Mutating an antibody Fv against an ArsR family regulator

The target is an ArsR family transcriptional regulator from Actinomycetota. The antibody Fv sits across several of its helices and the adjoining strands, on a surface that mixes charged and hydrophobic side chains.

Target sequence: MSRTLATIECAPASSAQLMSAAEAELLANLLKALADPVRLRLLRLVAESPGTTACGCHLPAALGISQPTLSHHLKKLIDAGLLIREQRGRWAHYRLASTSLDPVQGLLDTCR

Starting Fv: VH: QVQLQQSGPRLVRPSQTLSLTCAISGDEEDDEFVTYSWIRQSPSRGLEWLGRTYLDDDDDNDYAVSVKSRITVNPDTSRNQFTLQLNSVTPEDTALYYCARLEQDPFQYGIWGQGTLVTVSS VL: QSALTQPASVSGSPGQSITISCTGTSSNLGFYRILSWYQQHPDKAPKVLLYELKKPDSGVSSRFSGSKSGNTASLTISGLQAEDQADYHCSSRLFGNYAVFGGGTKLTVL

Backbone model:
């Protein structure tokens, strides 16, 4: 029933559309920020929260991790521009940065 | 009320190391998510971000590609400051250097040091 | 060789509206971003004017507004005043807290 990860053929980029070295570096840094099971789960949890915003108070328990581990992963996502940290009273909230994944989606769309 | 105060030499000879210090005052307990950056300004390139650090964790430093092979930004929590080291300087490194704090709410470079004009010449 | 292109100078008379453009590529401006505008008076550090494209920093007049279309962001200053004479820098925050800046625009109030 589920789709399996088999060989996926991608349309090659033409020579007229070669990705610049600068664009490739920026995209690679974004993908490195996503390449972690905890960060993928964290990002999805934030994205599915009301207003695409999650309270930091609930995140350690929801992910089953310590506060220092959560802080490490949050820093990686914030540094990549995927999350924005907002202080709302006692607790920080983390909002999904709108359209921050568009470059990744565009690259993957080339492979479909 | 965080304030940034810069210090360091204003003249550096080519091939030497440029070293600047940014002292942080008015905030005894920094937010662990705040970062501190060096940004320079020249007539030919305008404002140019160079690199950043977290004060309590230099393991997450990041640097601009253009200077990555020559730059180090070092936090010093015991003195509540951070430093810039830029090795092997050339006249193209002549610029007005700023330190700046990236704030989290609002997310912006809202606090800047006073600036240090560094000239690289013989 | 700034990553973002701004006109070197613009001018206007008091009371007029002016617009400063900031043009980049799809990767550094067009797809997204935490785009900011900074105002810099002579011998002073830059001061944030707008963040997240169009949100004013504390104390910033509603005369300043920001927008983006495609690969170009725009700062519009309405009701131009003498104190608006300054340099203006756009900035696009990229991955890893990497920021790119425009070359700056000198605004002269006539």
């Amino acid at each position: 029933m589920s789709r399996t990860l088999a060989t996926i053929e991608c349309a090659p980029a033409s020579s007229a559309q070669l990705m610049s070295a600068a664009e490739a570096e920026l995209l690679a840094n974004l993908l490195k920020a996503l390449a972690d099971p905890v960060r993928l789960r964290l990002l999805r949890l934030v994205a599915e929260s009301p207003g695409t915003t999650a309270c930091g108070c609930h995140l350690p328990a929801a992910l089953g991790i310590s506060q220092p581990t959560l802080s490490h992963h949050l820093k990686k996502l914030i540094d990549a521009g995927l999350l924005i940290r907002e202080q709302r009273g006692r607790w920080a909230h983390y909002r999904l940065a709108s359209t921050s994944l568009d470059p990744v989606q565009g690259l993957l769309d080339t492979c479909r | 009320q965080v304030q940034l105060q810069q210090s360091g030499p204003r003249l550096v000879r080519p091939s030497q190391t440029l070293s600047l210090t940014c002292a942080i005052s008015g905030d005894e307990e920094d937010d662990e998510f705040v970062t501190y950056s060096w940004i320079r300004q020249s007539p030919s390139r305008g404002l140019e971000w160079l690199g950043r650090t977290y004060l309590d964790d230099d393991d997450d430093n990041d640097y601009a590609v253009s200077v990555k092979s020559r730059i180090t930004v070092n936090p010093d929590t015991s003195r509540n400051q951070f430093t810039l080291q830029l090795n092997s300087v050339t006249p193209e490194d002549t610029a007005l250097y700023y330190c700046a704090r990236l704030e989290q709410d609002p997310f912006q470079y809202g606090i800047w040091g006073q600036g240090t004009l560094v000239t690289v010449s013989s | 060789q700034s990553a973002l292109t701004q006109p070197a100078s613009v001018s206007g008379s008091p009371g007029q509206s002016i617009t400063i453009s900031c043009t980049g590529t799809s990767s550094n401006l067009g797809f997204y971003r935490i785009l900011s505008w900074y105002q810099q008076h002579p011998d002073k550090a830059p001061k944030v004017l707008l963040y997240e494209l169009k949100k004013p920093d504390s104390g910033v007049s509603s005369r300043f507004s920001g927008s983006k279309s495609g690969n170009t962001a725009s700062l519009t200053i309405s009701g131009l005043q003498a104190e608006d004479q300054a340099d203006y820098h756009c900035s696009s925050r990229l991955f890893g807290n990497y920021a790119v800046f425009g070359g700056g625009t000198k605004l002269t109030v006539l």

All structures and binding outcomes here are predictions, and none has been tested by experiment. Binder residues are marked HC or LC for the heavy or light chain, and unmarked residues belong to the target. Numbering runs sequentially along each chain and follows no antibody scheme.

At the start, HC Phe33 lies against Ser71, Leu74, Lys75, Ile78 and Arg85. Around it, HC Asp31, HC Arg52 and HC Asp60 form salt bridges with Arg85, Asp79 and Lys76, respectively. The light chain reaches Leu26, Leu30 and Asp79 through CDR-L3, and Thr99 and Pro103 through CDR-L1. Each variant is made from the best design so far, the baseline, and its mutations are kept only if it improves on that design.

If HC Q104F is introduced, the predicted verdict for binding is severe impairment. The glutamine, in CDR-H3, only grazes Ile78 and Arg85, and with phenylalanine the complex cannot be placed reliably. Such light contacts do not explain so large a loss.

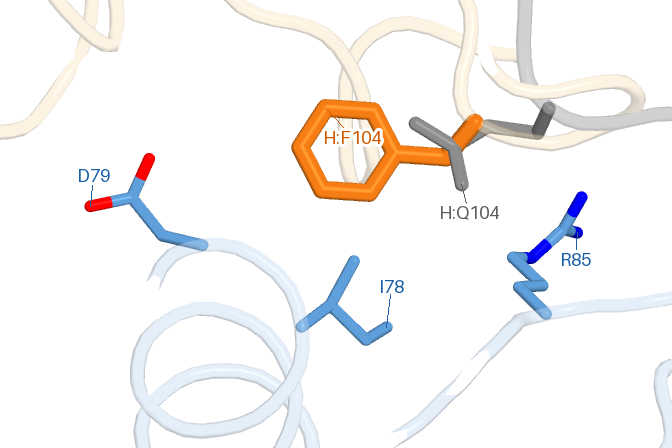
HC Q104F near Ile78, Asp79 and Arg85, with the old side chain in gray, the new one in orange and target residues in blue. Dashes in these pictures mark polar contacts in a single prediction; the discussion ignores those that don't recur across predictions.

Carrying HC R52N, the Fv is predicted to be a much weaker binder than the baseline. The CDR-H2 arginine forms a salt bridge with Asp79, and the variant has no dependable pose. Asparagine is shorter and neutral, so the loss of that charge pair is the likely cause.

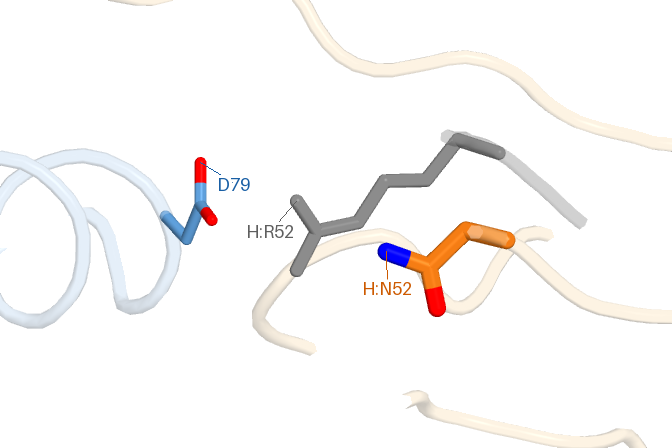
HC R52N beside the target's Asp79.

The computed effect of LC F31Y on binding, judged against the baseline, is an improvement. Either ring at this CDR-L1 position rests on Pro103, and the backbone hydrogen bond to Thr99 persists. Elsewhere, LC Arg33 gains contact with Ser98, while LC Glu52 comes near the similarly charged Glu86. The added hydroxyl has no evident partner, so the reason for the gain is unclear. The mutation joins the baseline.

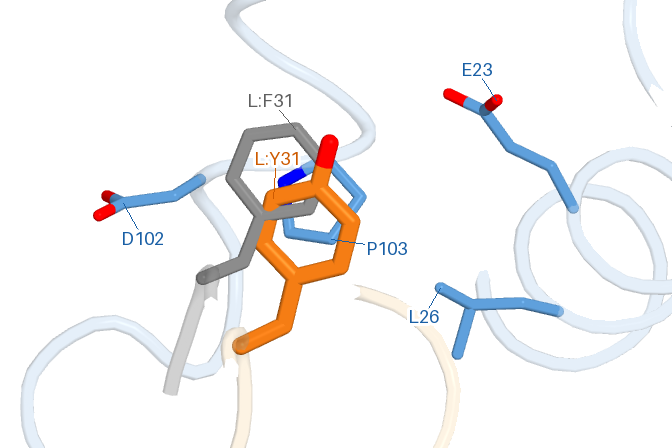
LC F31Y with Glu23, Leu26, Asp102 and Pro103.

Together, the HC F33W and LC S27F substitutions reduce predicted affinity for the target. The tryptophan in CDR-H1 covers the same residues as the phenylalanine it replaces. In CDR-L1, a serine that skimmed Glu23 and Leu26 gives way to a ring against Glu23, Leu27 and Pro103. However, HC Asp31 loses its salt bridge to Arg85, and LC Arg33 leaves Ser98. The extra bulk may disturb its neighbors, though neither mutation can be blamed alone.

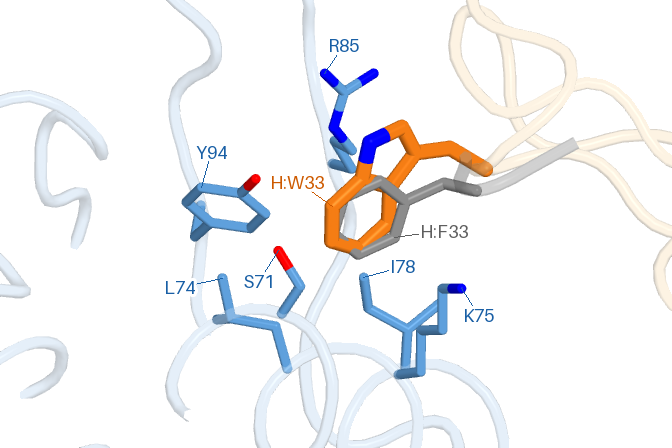
HC F33W among Ser71, Leu74, Lys75, Ile78, Arg85 and Tyr94.

With HC D105Y, modelled binding goes down sharply. This CDR-H3 aspartate lies against Glu86 and hydrogen bonds to the backbone of Gln87, whereas the tyrosine variant finds no convincing placement. A bulky ring probably cannot reproduce the close approach of a short carboxylate to the main chain.

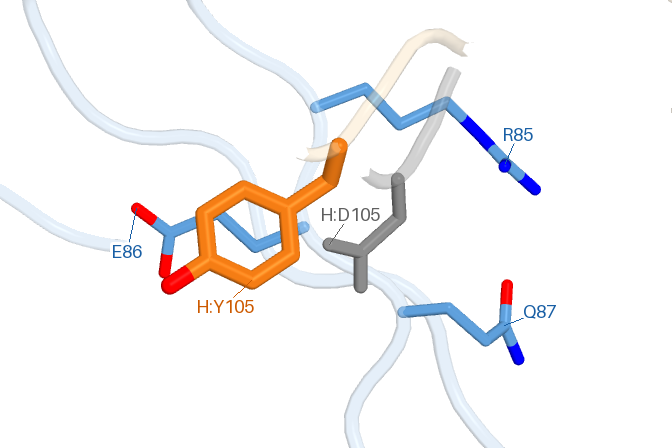
HC D105Y alongside Arg85, Glu86 and Gln87.

If LC Y31L is introduced, binding is expected to be badly impaired. The tyrosine rests on Pro103 and makes a backbone hydrogen bond to Thr99, but leucine yields no trustworthy pose. Both phenylalanine and tyrosine are accommodated here, which suggests that the proline favors a flat aromatic face over a branched aliphatic group.

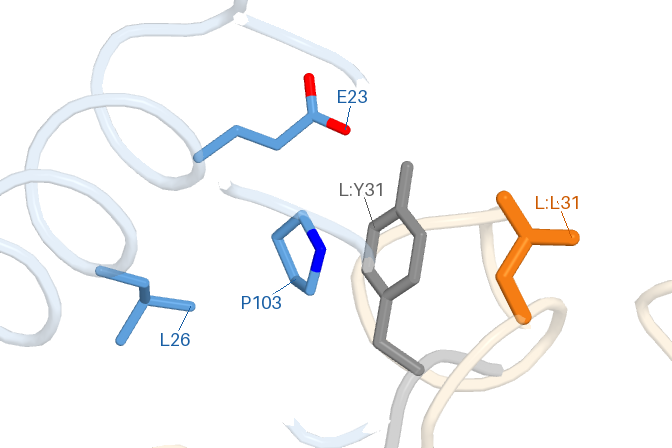
LC Y31L near Glu23, Leu26 and Pro103.

Carrying LC F95G, the Fv is predicted to bind more strongly than the baseline. The CDR-L3 phenylalanine contacts Leu26, Asn29, Leu30 and Ala80, while glycine only brushes the stretch from Ile78 to Gly81. HC Phe107 now settles on Ile78 and LC Tyr32 on Ala97, although LC Tyr31 loses its bond to Thr99 and LC Arg33 its contact with Ser98. Removing the ring may let the whole Fv seat better, so even a well-packed side chain can be a burden. This becomes the baseline.

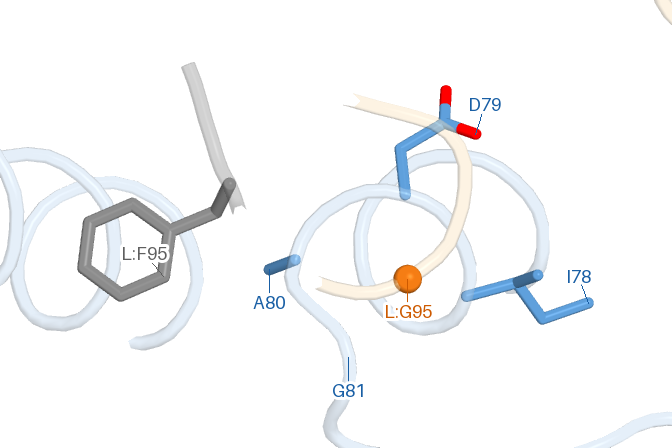
LC F95G by Ile78, Asp79, Ala80 and Gly81, with the old binder laid onto the new pose.

The predicted effect of LC R93Y on binding is a reduction. In the baseline this CDR-L3 arginine has no persistent target contact, whereas tyrosine hydrogen bonds to both the backbone and side chain of Asp79. LC Ser27 also reaches Glu23, and LC Ile34 reaches Ile84. In exchange, HC Tyr54 loses its hydrogen bond to Asp79 and HC Phe107 leaves Ile78. The new contacts seem not to repay what the heavy chain gives up.

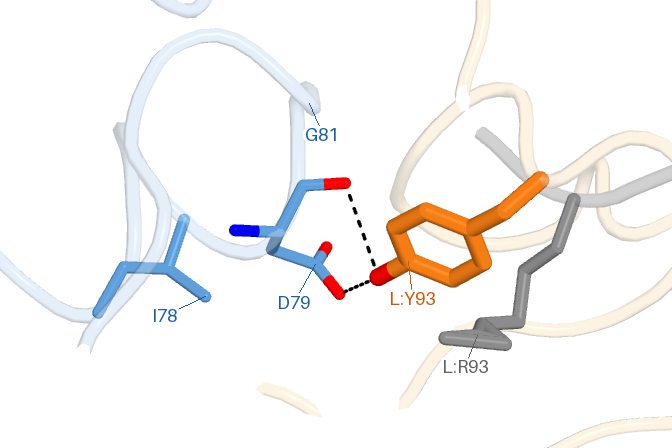
LC R93Y with Ile78, Asp79 and Gly81.

The paired HC F107V and LC Y32S substitutions lower computed affinity. Valine in CDR-H3 fails to keep the phenylalanine's hold on Ile78. In CDR-L1, the tyrosine covered Ala97, Thr99 and Ser100, but serine hardly reaches Thr99. New contacts from HC Asp105 to Gln87, LC Tyr31 to Thr99 and LC Arg33 to Ala97 do not compensate. Lost aromatic packing is a plausible cause, though each ring's share is unknown.

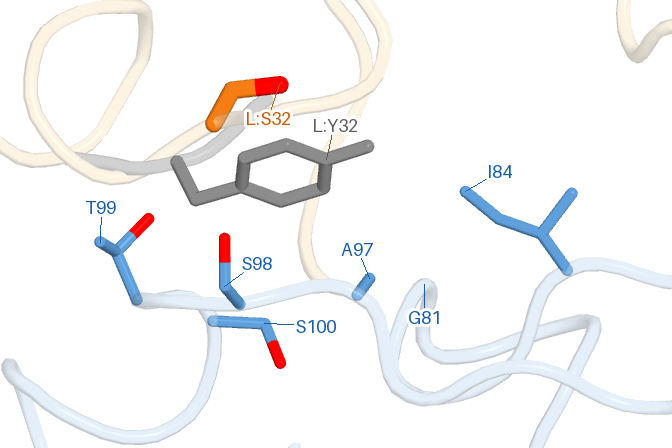
LC Y32S facing Ile84, Ala97, Ser98, Thr99 and Ser100.

With LC I34F and LC L94W, predicted binding goes up. The CDR-L1 isoleucine made no lasting contact, and phenylalanine extends to Gly81 and Ile84. In CDR-L3, leucine on Leu26 and Ala80 becomes tryptophan on Leu26 and Leu30. LC Ser27 gains Glu23, LC Tyr32 releases Ala97 and Ser100, and LC Arg33 meets Ala97 while nearing the positive Arg95. The larger rings probably cover hydrophobic surface better, but their contributions cannot be separated. Both enter the baseline.

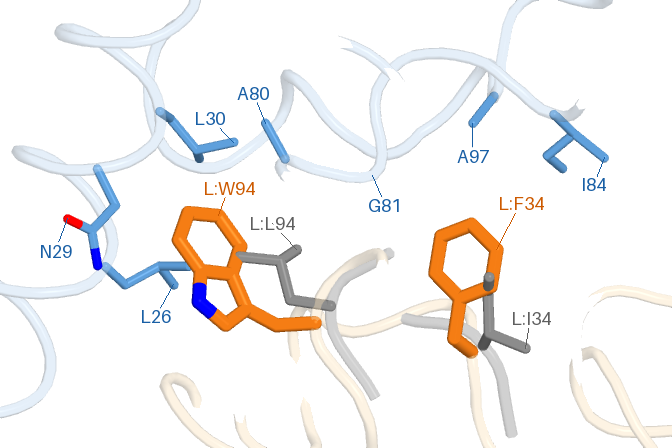
LC L94W and LC I34F with Leu26, Leu30, Ala80, Gly81 and Ile84.

If LC R93Y is introduced on this baseline, the computed verdict is a large impairment. Here neither arginine nor tyrosine holds a steady contact with the target. HC Asp57 gains a salt bridge to Lys75, but HC Phe107 again comes off Ile78. That loss appears in both backgrounds, suggesting that the tyrosine acts indirectly by shifting how the loops sit.

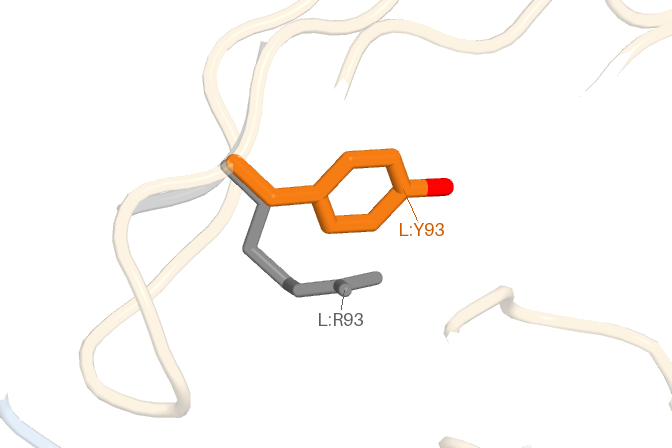
LC R93Y, with no target residue close enough to draw.

Carrying HC Q104F and LC R33I, the Fv is expected to be a far weaker binder than the baseline. Phenylalanine presses on Ile78, which the glutamine only grazed. The CDR-L1 isoleucine removes a positive charge near Arg95 but gives up Ala97, and merely skims Ile84 and Thr99. HC Asp105 gains contact with Arg85, and hydrogen bonds form from LC Tyr31 to Thr99 and LC Arg93 to Asp79. Meanwhile, LC Trp94 leaves Leu30 and LC Gly96 loses its backbone bond to Asp79. HC Q104F is suspect because it fared badly alone, so the value of removing the charge remains open.

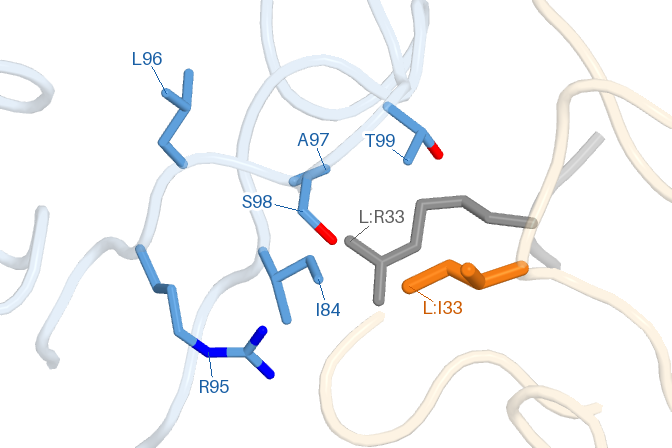
LC R33I near Ile84, Arg95, Ala97 and Thr99.

The modelled effect of HC Q104V on binding is a steep reduction. Of the glutamine's glancing contacts with Ile78 and Arg85, valine retains only the latter. HC Phe33 loses Ser71 and HC Phe107 loses Ile78. Apparent gains do not rescue it: LC Arg93 bonds to the backbones of Ile78 and Asp79, LC Tyr31 meets Ser100, and LC Lys55 moves away from Arg95. Since a small hydrophobic residue suffers as a large one does, the glutamine may be supporting the shape of CDR-H3.

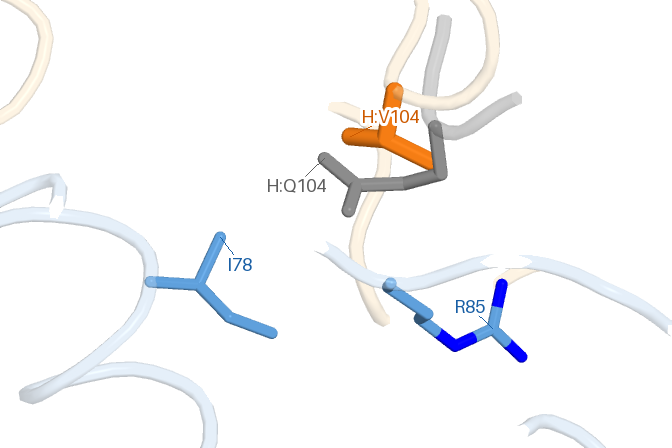
HC Q104V next to Ile78 and Arg85.

The LC G96Y substitution greatly reduces predicted affinity. This CDR-L3 glycine makes a backbone-to-backbone hydrogen bond with Asp79, which tyrosine trades for packing against Ile78 and Asp79. HC Tyr54 also loses its bond to Asp79, HC Asp105 leaves Glu86, and HC Phe107 leaves Ile78. LC Trp94 gains a bond to the Ala80 backbone, while HC Val65 and the acidic HC Asp62 arrive at Glu25. Such scattered changes suggest that the Fv shifts to make room for the ring.

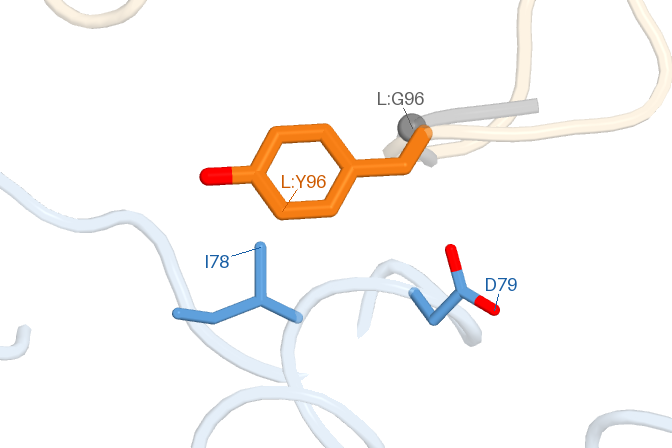
LC G96Y beside Ile78 and Asp79.

With HC D105S and LC R33S, computed binding falls a long way. The HC serine only brushes Arg85, Glu86 and Gln87, without the aspartate's hydrogen bond to the Gln87 backbone. The LC serine sheds both the repulsion from Arg95 and the packing on Ala97. HC Phe107 and LC Trp94 also slip off Ile78 and Leu30, respectively. The result fits a need for aspartate at HC 105, though either mutation could contribute.

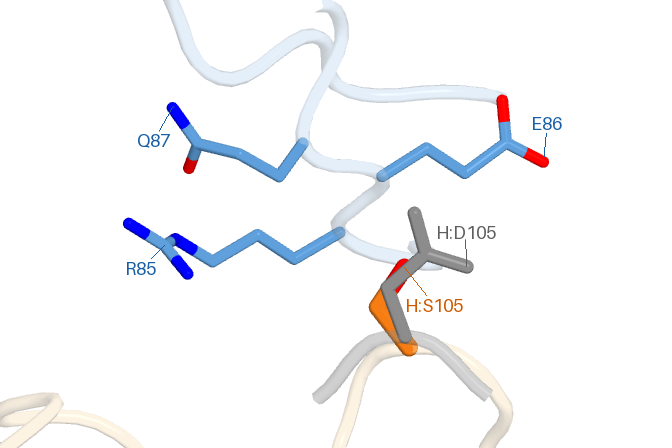
HC D105S with Arg85, Glu86 and Gln87.

If HC Q104L is introduced, binding is predicted to suffer heavily. Leucine makes fuller contact with Ile78 than glutamine does, and LC Arg33 moves clear of Arg95, but neighboring HC Asp105 loses both Glu86 and its bond to Gln87. Phenylalanine, valine and leucine differ in size and shape yet all fare poorly, which points to a role for the polar amide that its target contacts do not reveal.

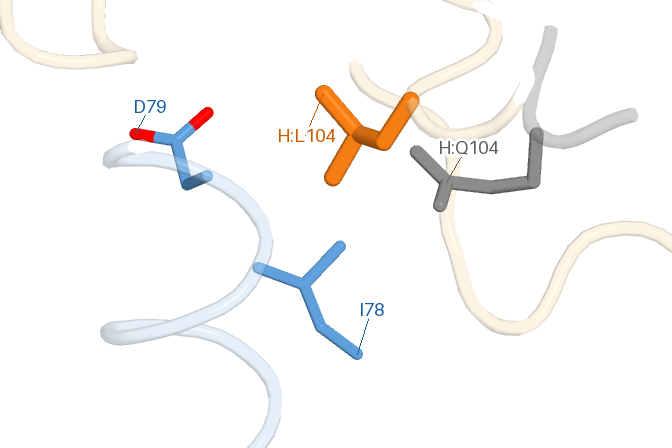
HC Q104L near Ile78 and Asp79, with the old binder laid onto the new pose.

Carrying LC G95V, the Fv is modelled as a much weaker binder than the baseline. Where glycine lay lightly along Ile78 to Gly81, valine contacts Asn29. LC Asn97 gains hydrogen bonds and packing with Asp79, but HC Phe107 loses Ile78, LC Arg33 loses Ala97 and LC Phe34 loses Gly81. Glycine has now outperformed both phenylalanine and valine, perhaps because the loop needs its small size or its backbone freedom.

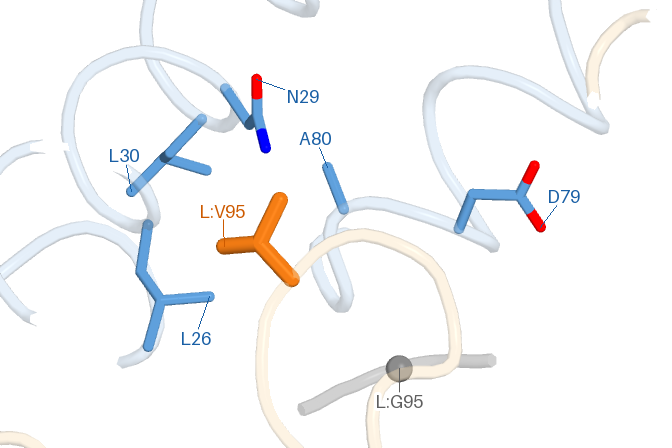
LC G95V with Leu26, Asn29, Leu30, Asp79 and Ala80, the old binder overlaid on the new pose.

The best design overall carries LC F31Y, LC I34F, LC L94W and LC F95G, with the heavy chain unchanged. It is predicted to bind far better than the start, and its modelled interface is moderately confident.

Final Fv: VH: QVQLQQSGPRLVRPSQTLSLTCAISGDEEDDEFVTYSWIRQSPSRGLEWLGRTYLDDDDDNDYAVSVKSRITVNPDTSRNQFTLQLNSVTPEDTALYYCARLEQDPFQYGIWGQGTLVTVSS VL: QSALTQPASVSGSPGQSITISCTGTSSNLGYYRFLSWYQQHPDKAPKVLLYELKKPDSGVSSRFSGSKSGNTASLTISGLQAEDQADYHCSSRWGGNYAVFGGGTKLTVL

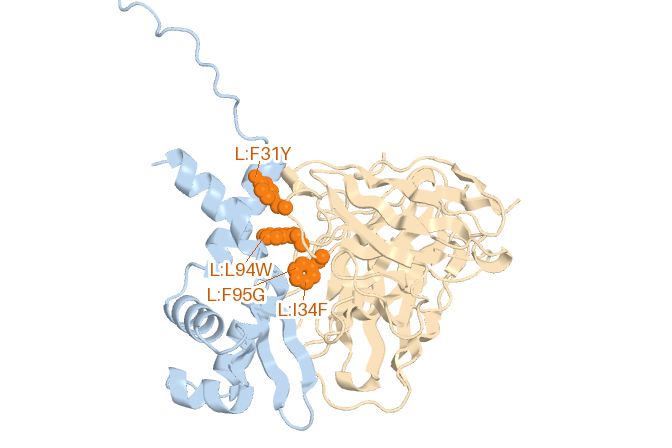
The whole final complex, with the target in pale blue, the binder in pale orange and the side chains that differ from the start as orange spheres.

Against this target, the predictions favor a heavy chain that combines aromatic packing on Ile78 with complementary charges around it. HC Phe33 and HC Phe107 supply the rings, and the latter's contact disappears in many of the poorer variants. Asp79 is best met by the long, positive HC Arg52, together with a hydrogen bond from HC Tyr54, while acidic residues in CDR-H1 and CDR-H2 pair with Lys75, Lys76 and Arg85. In CDR-H3, the models prefer glutamine at HC 104 to every hydrophobic replacement tried, and aspartate at HC 105 for the Gln87 backbone.

On the light chain, they favor an aromatic residue at LC 31 over Pro103, with tyrosine ahead of phenylalanine. They also favor the combination of LC Phe34 on Gly81 and Ile84 with LC Trp94 on Leu26 and Leu30, and glycines at LC 95 and LC 96, where the loop passes Asp79. They disfavor bulk at those glycines, tyrosine at LC 93, enlarging HC Phe33 and LC Ser27 together, and trimming HC Phe107 and LC Tyr32 together. In these models, a new local contact seldom pays when it loosens the heavy chain's hold on Ile78, Asp79 or the strand from Arg85 to Gln87.